Editing a minibinder against a bacterial 8-oxo-dGTP diphosphatase

The target is a bacterial 8-oxo-dGTP diphosphatase, and the binder is a helical design of 90 residues. All structures here are modelled, and each effect on binding is a computed judgement of the interface, never a measurement.

Target sequence: MEPAVARNPIRVVAAVMARDGRILIARRRRGDHQESKWEFPGGKIEPGETPEESLRRELREEFAIEAEVEALLGMRAHDYGDRVIELAAYWVRVGAGDFALRAHDEIAWARPEEMSRFDFAPADLFIVERLRNQGVRRA

Starting binder: QPPPGMTPDEREFFRELQREHPELARRLRRRIREARRRRGGGDSLREAIARILSQAVDELFRMYAEKYRAEERARARRRSGRGRRRRRRQ

Predicted structure:
């Protein structure tokens, strides 16, 4: 157990929330040695949670919103060298209204073609690529 | 060919699944076909497909964790090896 703790894959969920052809992206508050990177909101799956339960909890904790988790967008593993992130991304529907920023210092509603301006966490890049190739779904 | 009733993103995920995990994809196709027989169409079928695919995500998480642990053991053995560890650290 101990030799694999820092090396176990981290299972992460991410929300792709669309509004008027734009997708919510967010930048976490900076840590001591962390560069500020943009991401699709989400977080680690806790023991006993489904991916959907985890995503609803994360959005409630991070933004104080209630969300409907919809279809899977995609899933990828990313190897940072010192850790592996396994990220499952879901389309999420959320109502109108303001977001509380409890874990992030900034949000933006970006169209896929605008996303090259943002410095994304590497594990999230496959979502950007998918959105640029297939667009924001209307139906 | 992905089963009917999937969104475009779900179909792409399924195609990737067929390439990398054909036995899992075969099981999912069967479950979706069975769900279609019992539920017909509409929202009930959509919910079943979404649930089936989410369960596949859980299974893939487990598979990737096992693969990663095996790779880490192999990497650790190479690092502790005299020649390779010395070369890599230089």
């Amino acid at each position: 157990m101990e030799p694999a703790v820092a090396r176990n894959p981290i299972r992460v969920v991410a929300a792709v929330m669309a509004r008027d052809g734009r997708i919510l992206i967010a930048r976490r508050r900076r840590g001591d040695h962390q560069e500020s990177k943009w991401e699709f909101p989400g977080g680690k799956i806790e023991p006993g949670e489904t991916p959907e339960e985890s995503l609803r909890r994360e959005l409630r904790e991070e933004f104080a919103i209630e969300a409907e988790v919809e279809a899977l967008l995609g899933m990828r593993a990313h190897d940072y060298g010192d850790r592996v992130i396994e990220l499952a991304a879901y389309w999420v529907r959320v109502g109108a209204g303001d977001f509380a920023l409890r874990a992030h210092d900034e949000i933006a509603w970006a169209r896929p073609e605008e996303m090259s301006r943002f410095d994304f966490a590497p594990a999230d890049l496959f979502i950007v690529e998918r959105l640029r190739n297939q667009g924001v779904r209307r139906a | 060919q992905p089963p009917p009733g999937m969104t475009p993103d779900e179909r792409e995920f399924f195609r990737e699944l067929q390439r990398e995990h054909p036995e899992l994809a075969r099981r999912l196709r069967r479950r979706i076909r069975e769900a279609r027989r019992r539920r017909g169409g509409g929202d009930s079928l959509r919910e079943a497909i979404a649930r089936i695919l989410s369960q596949a995500v859980d299974e893939l998480f487990r598979m990737y964790a096992e693969k990663y642990r095996a790779e880490e053991r192999a990497r650790a053995r190479r690092r502790s090896g005299r020649g390779r560890r010395r070369r890599r650290r230089q």

The starting design rests its first and third helices against the target's strands and neighbouring residues. From helix 1, Asp9 hydrogen-bonds to target Trp91, Phe13 lies on target Leu72, and Glu16 forms salt bridges with target Arg76 and Arg130. From helix 3, Val57, Leu60, Phe61 and Tyr64 gather around target Met75, with Ser54 and Asp58 touching the target at one end of this patch and Tyr68 at the other. Each variant edits the incumbent, the best binder so far, and is compared with it.

1. L60M is predicted to bind worse. Binder Leu60, in helix 3, sits against target Met75, and with methionine the complex cannot be modelled reliably. Both side chains are hydrophobic, so the longer, more flexible one may simply fit less well, though there are no trustworthy new contacts to show this. Leu60 stays.

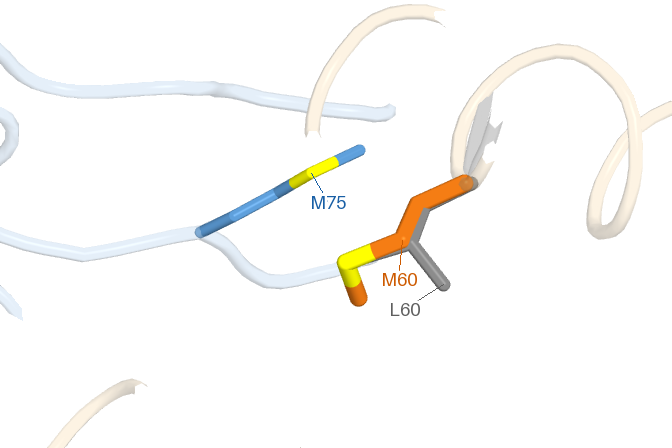
L60M beside target Met75, with the old side chain in gray, the new one in orange and target residues in blue. Each close-up shows one of several predicted models, with close polar atoms joined by dashes; the description keeps to bonds found in a majority of the models.

2. F61E is also predicted to bind worse. The ring of binder Phe61, in helix 3, lies among target Arg11, Ile45, Met75, Glu86 and Ala88. The variant has no dependable placement on the target. Glutamate probably suits this site poorly because it removes a broad nonpolar surface and brings negative charge near target Glu86.

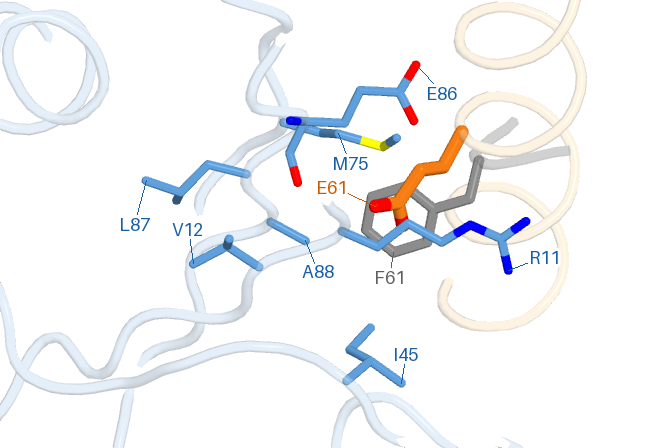
F61E, laid onto the earlier design's pose, with target Arg11, Ile45, Met75 and Glu86.

3. With D9L, predicted binding is worse. Binder Asp9, in helix 1, touches target Leu73 and hydrogen-bonds to target Trp91. Leucine is similar in shape, but its side chain cannot form that bond, which may be why the variant's position on the target becomes uncertain. The starting design remains the incumbent.

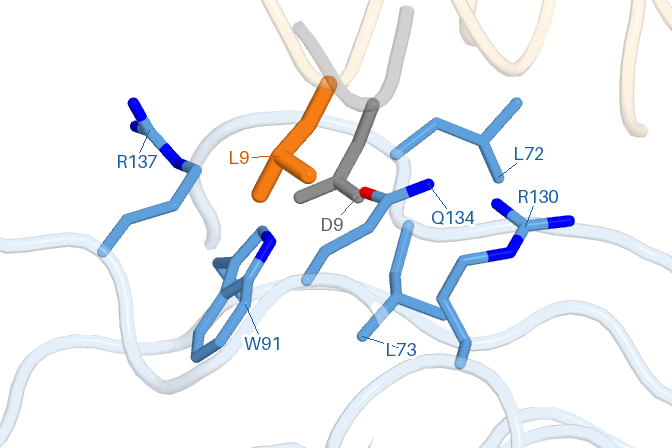
D9L, laid onto the earlier design's pose, near target Leu73, Trp91, Gln134 and Arg137.

4. A50K with S54G is predicted to bind better. In helix 3, binder Ala50 has no lasting contact, whereas Lys50 reaches target Glu70, an acidic neighbour that should suit its positive charge. Gly54 gives up the hydrogen bonds from Ser54 to target Glu52 and Tyr90, and binder Phe61 leaves target Ala88. Those bonds are evidently dispensable in this combination, but neither edit can be credited alone. Both are carried forward.

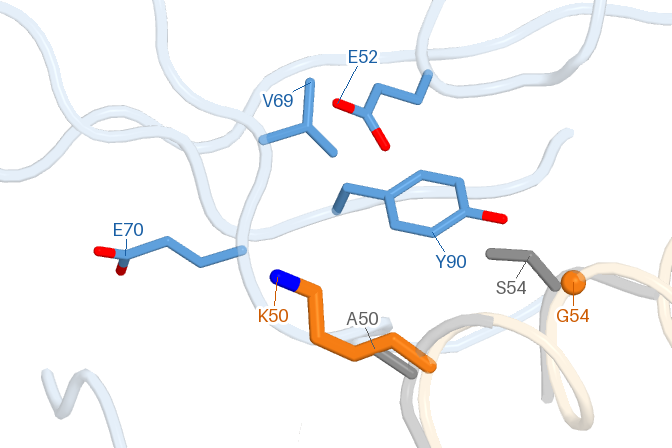
A50K and S54G with target Glu52, Val69, Glu70 and Tyr90.

5. D58M with L60V is predicted to bind far better. Binder Asp58 no longer holds a steady contact in the incumbent, while Met58 settles against target Pro51. Binder Val60 keeps the contact that leucine makes with target Met75. A nonpolar side chain is a natural partner for the proline ring, and the smaller valine may let helix 3 seat more snugly. The gain belongs to the pair, which joins the incumbent.

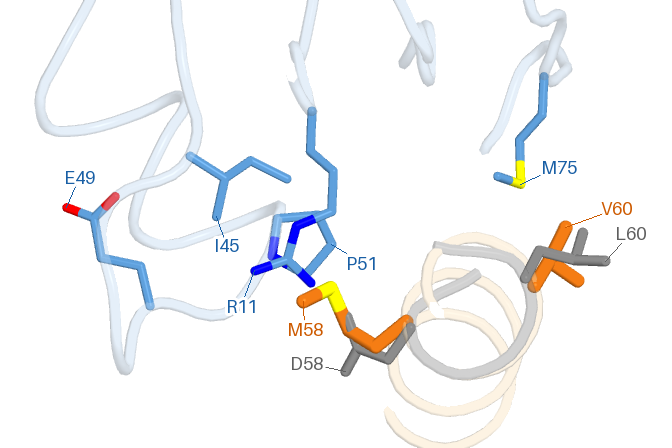
D58M and L60V with target Arg11, Ile45, Pro51 and Met75.

6. Y68R is predicted to bind better. Binder Tyr68, further along helix 3, touches target Pro9 and Val84. Arginine lets go of the proline, stays against the valine and forms a salt bridge with target Glu86, a likely source of the gain. The backbone of binder Phe61 also gains a hydrogen bond to target Arg11, and binder Tyr64 meets target Arg76. This variant becomes the incumbent.

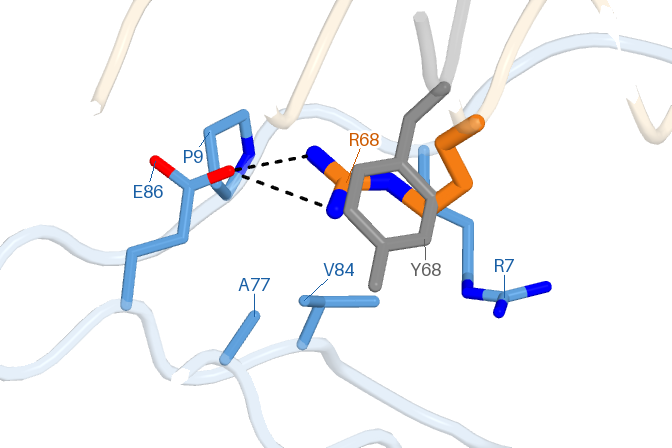
Y68R with target Pro9, Val84 and Glu86.

7. R77A with S80T is predicted to bind about as well as the incumbent. Both binder positions lie late in helix 3, and neither engages the target before or after, consistent with the lack of effect. The edits are not kept.

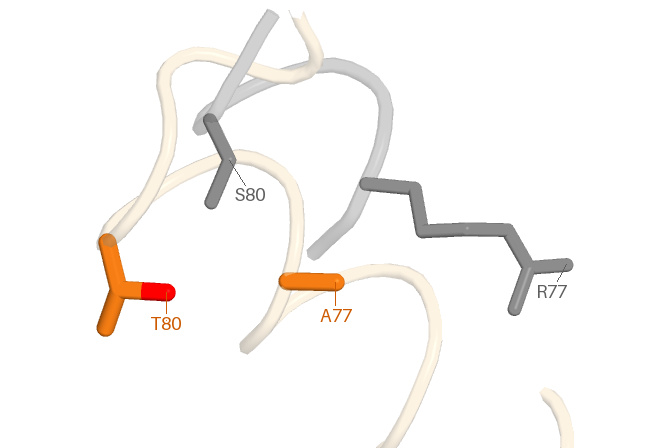
R77A and S80T, with no target residue close enough to be drawn.

8. F13W with I32L is predicted to bind worse. Binder Trp13 touches target Leu72 and Met75, as Phe13 does, while position 32 in helix 2 stays clear of the target. Elsewhere, binder Thr7, Asp9 and Phe61 lose target Ala71, Leu73 and Ile45 respectively, although Asp9 now leans on target Trp91. The larger ring may displace helix 1, but this pair cannot separate the edits' effects.

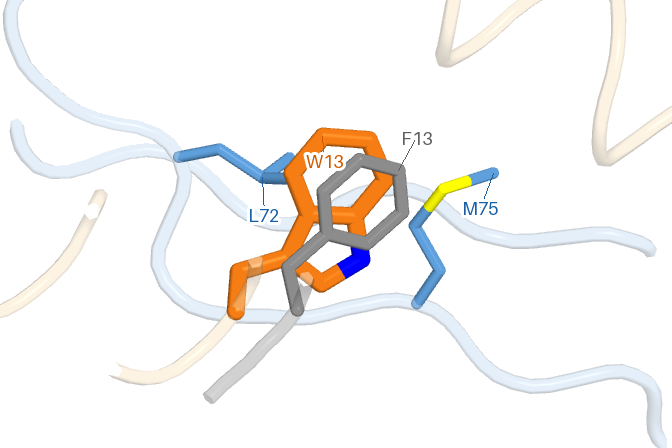
F13W with target Leu72 and Met75.

9. For R68G, predicted binding is far worse. Without a side chain, binder position 68 loses both target Val84 and the salt bridge to target Glu86, and binder Phe61 slips off target Ile45. Glycine also tends to destabilize helices, which may add to the cost. Arg68 stays.

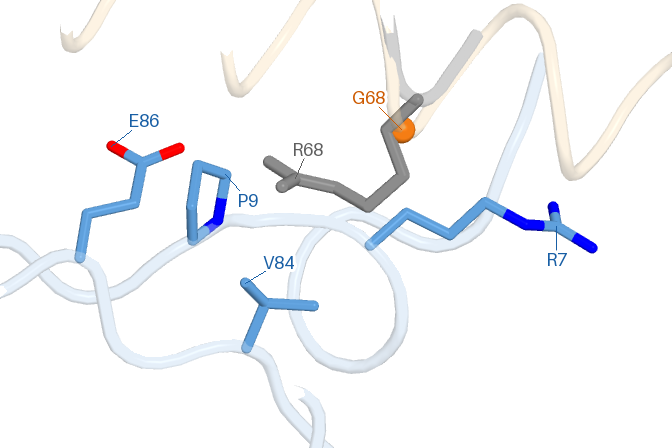
R68G with target Pro9, Val84 and Glu86.

10. Q1S with D9F is predicted to bind worse. The binder's first residue is away from the target in either form. In the incumbent, binder Asp9 hydrogen-bonds to target Trp91 and Gln134 and pairs with the charge of target Arg137. Phe9 rests against target Leu73, Trp91, Arg130 and Gln134 but makes none of those polar links. Binder Val57 and Phe61 also lose target Pro51 and Leu87 respectively. As with leucine, nonpolar contact seems a poor substitute for the carboxylate.

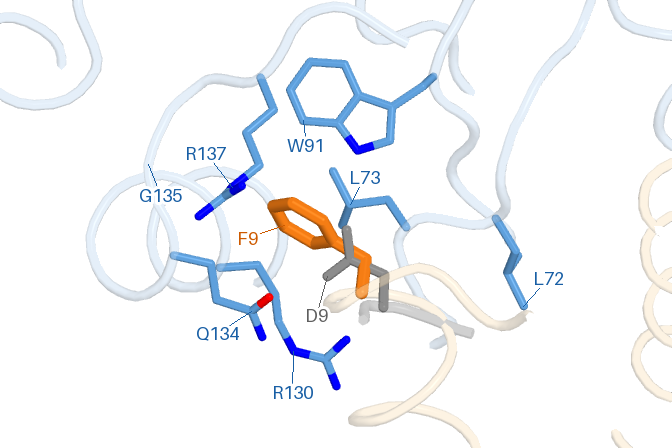
D9F with target Leu73, Trp91, Arg130, Gln134 and Arg137.

11. F13W alone is predicted to bind worse. Binder Trp13 keeps target Leu72 but loses Met75, and binder Thr7 and Asp9 again part from target Ala71 and Leu73. New contacts from binder Phe61 to target Ala88 and from binder Tyr64 to the backbone of target Met75 do not compensate. Tryptophan is thus unfavourable even without I32L, probably because its bulk unsettles helix 1.

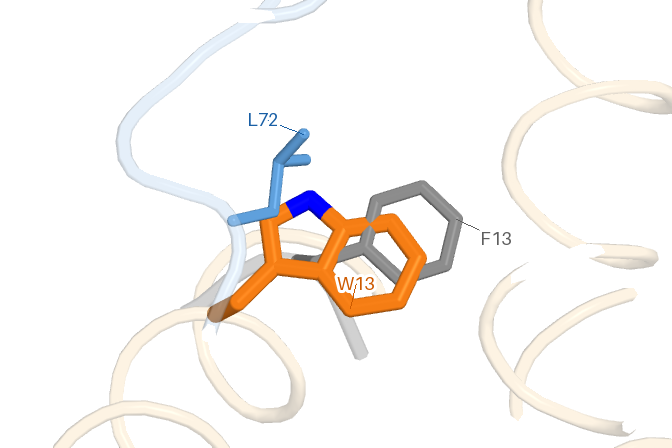
F13W beside target Leu72, with the old binder laid onto the new pose.

12. P2A with P4A leaves predicted binding about the same. These prolines lie in the binder's opening loop, and neither they nor the alanines hold on to the target. The backbone freedom that alanine allows here appears to matter little, and the incumbent stands.

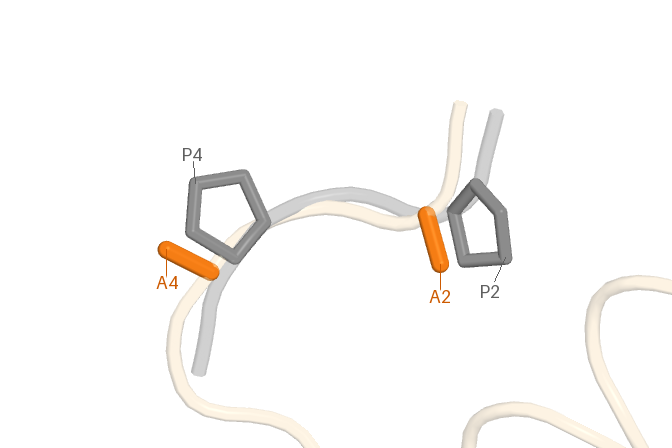
P2A and P4A, with no target residue near enough to be shown.

13. D9Q with K50R is predicted to bind worse. Binder Gln9 touches only target Ala71, abandoning aspartate's polar network. Binder Lys50 lies along target Glu70 and hydrogen-bonds to the backbone of target Val69, whereas Arg50 merely grazes target Glu52. Binder Thr7 and Glu10 lose target Ala71 and binder Phe61 loses target Ile45, though binder Tyr64 gains target Met75. Both edits look conservative, yet both forfeit specific contacts, so either could be responsible.

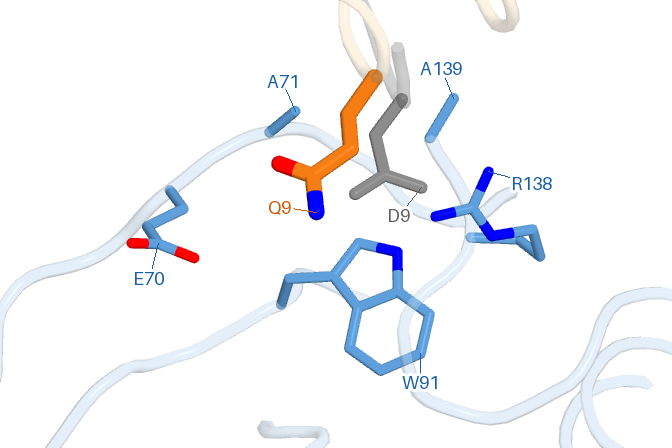
D9Q near target Glu70, Ala71 and Trp91, with the old binder laid onto the new pose.

14. F61G is predicted to bind far worse. Binder Phe61 spans target Arg11, Ile45, Met75, Glu86 and Leu87, while glycine only brushes Met75 and Glu86. Binder Met58 picks up target Arg11 and Ile45, but binder Val57 loses target Pro51, Tyr64 loses target Arg76, and Arg68 loses its salt bridge. Together with the glutamate variant, this suggests that the ring anchors helix 3 and helps position its neighbours.

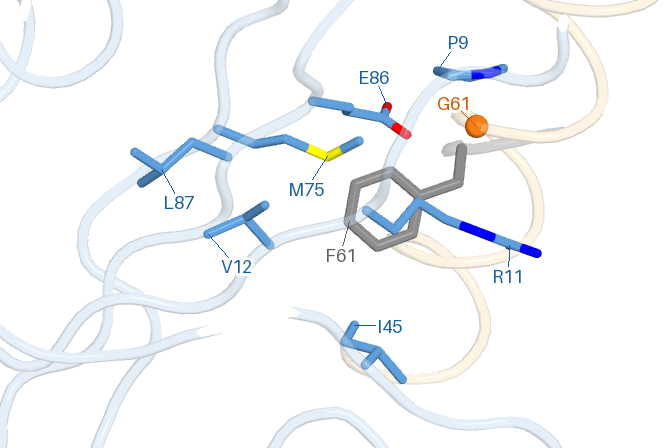
F61G with target Arg11, Ile45, Met75, Glu86 and Leu87.

15. Y64N is predicted to bind about the same. Binder Tyr64 covers target Arg76, Ala77 and Glu86, while asparagine hardly reaches Glu86. Binder Met58 gains target Ile45 and binder Ala65 gains target Pro9, but binder Val57 loses target Pro51 and Phe61 loses target Ile45 and Leu87. The contacts do not readily explain the even outcome, a reminder that touching the target need not make a residue essential. Tyr64 is retained.

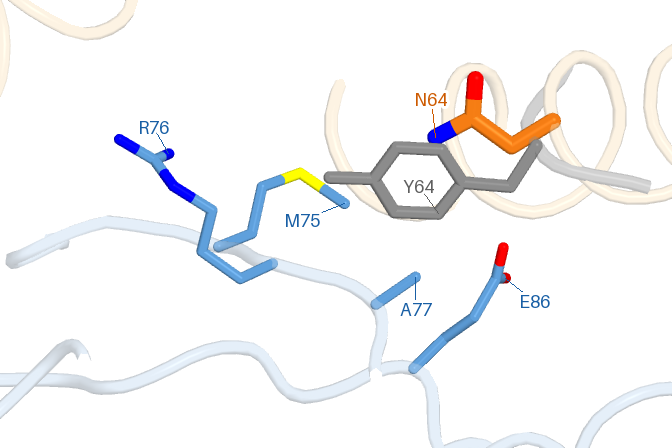
Y64N with target Arg76, Ala77 and Glu86.

16. K50A with R68F is predicted to bind far worse. The variant cannot be placed on the target with any certainty. Alanine cannot reproduce binder Lys50's reach to target Val69 and Glu70, and phenylalanine cannot form binder Arg68's salt bridge to target Glu86. Removing both positive charges from an acidic neighbourhood plausibly explains the drop, though each edit's share is unknown.

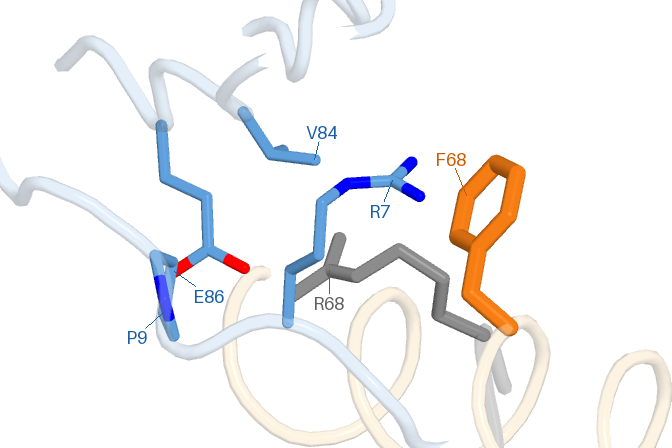
R68F, laid onto the earlier design's pose, near target Pro9, Val84 and Glu86.

17. R68H with R79E is predicted to bind worse. Binder His68 trades target Val84 and Glu86 for target Pro9 and a hydrogen bond to the backbone of target Arg7, while binder position 79 remains out of contact. Binder Arg69 and Glu72 gain target Asn8 and Ala6 respectively, but binder Phe61 loses target Leu87 and its hydrogen bond to target Arg11. Histidine, shorter and mostly uncharged, probably cannot stand in for arginine, although R79E may contribute.

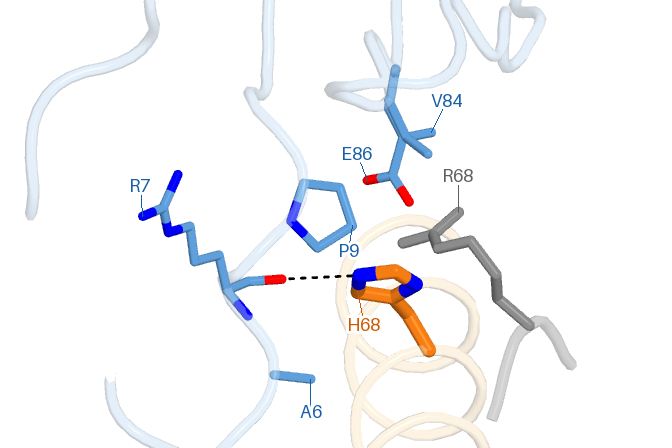
R68H with target Ala6, Arg7, Pro9, Val84 and Glu86.

The best design is variant 6, carrying A50K, S54G, D58M, L60V and Y68R. Its interface is modelled with confidence, and it is predicted to bind far better than the starting design.

Final binder: QPPPGMTPDEREFFRELQREHPELARRLRRRIREARRRRGGGDSLREAIKRILGQAVMEVFRMYAEKRRAEERARARRRSGRGRRRRRRQ

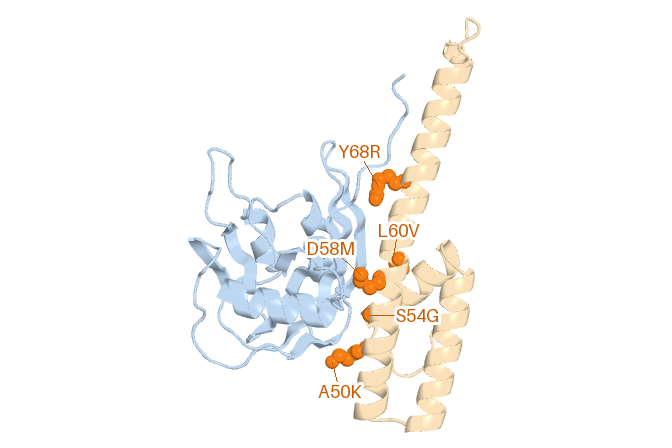
The whole final complex, with the target in pale blue, the binder in pale orange and side chains that differ from the start as orange spheres.

For this target, the predictions favor a nonpolar core flanked by well-placed charges. Binder Phe61 anchors the core, with Phe13, Val57 and Val60 joining it around target Met75, and Met58 covering target Pro51. Valine at 60 and methionine at 58 are supported as a pair. At the edges, the predictions favor aspartate at binder position 9 for target Trp91, Gln134 and Arg137, and a long, positive arginine at 68 for target Val84 and Glu86. Binder Lys50, introduced together with Gly54, serves target Val69 and Glu70. Binder Glu16 keeps its salt bridges to target Arg76 and Arg130, although no variant tests it.

The predictions argue against removing the ring at binder position 61, enlarging 13 to tryptophan, putting methionine at 60, or giving up the charge at 9 or 68. Position 64 tolerates asparagine, and the paired edits at 2 and 4 and at 77 and 80, away from the target, make little predicted difference.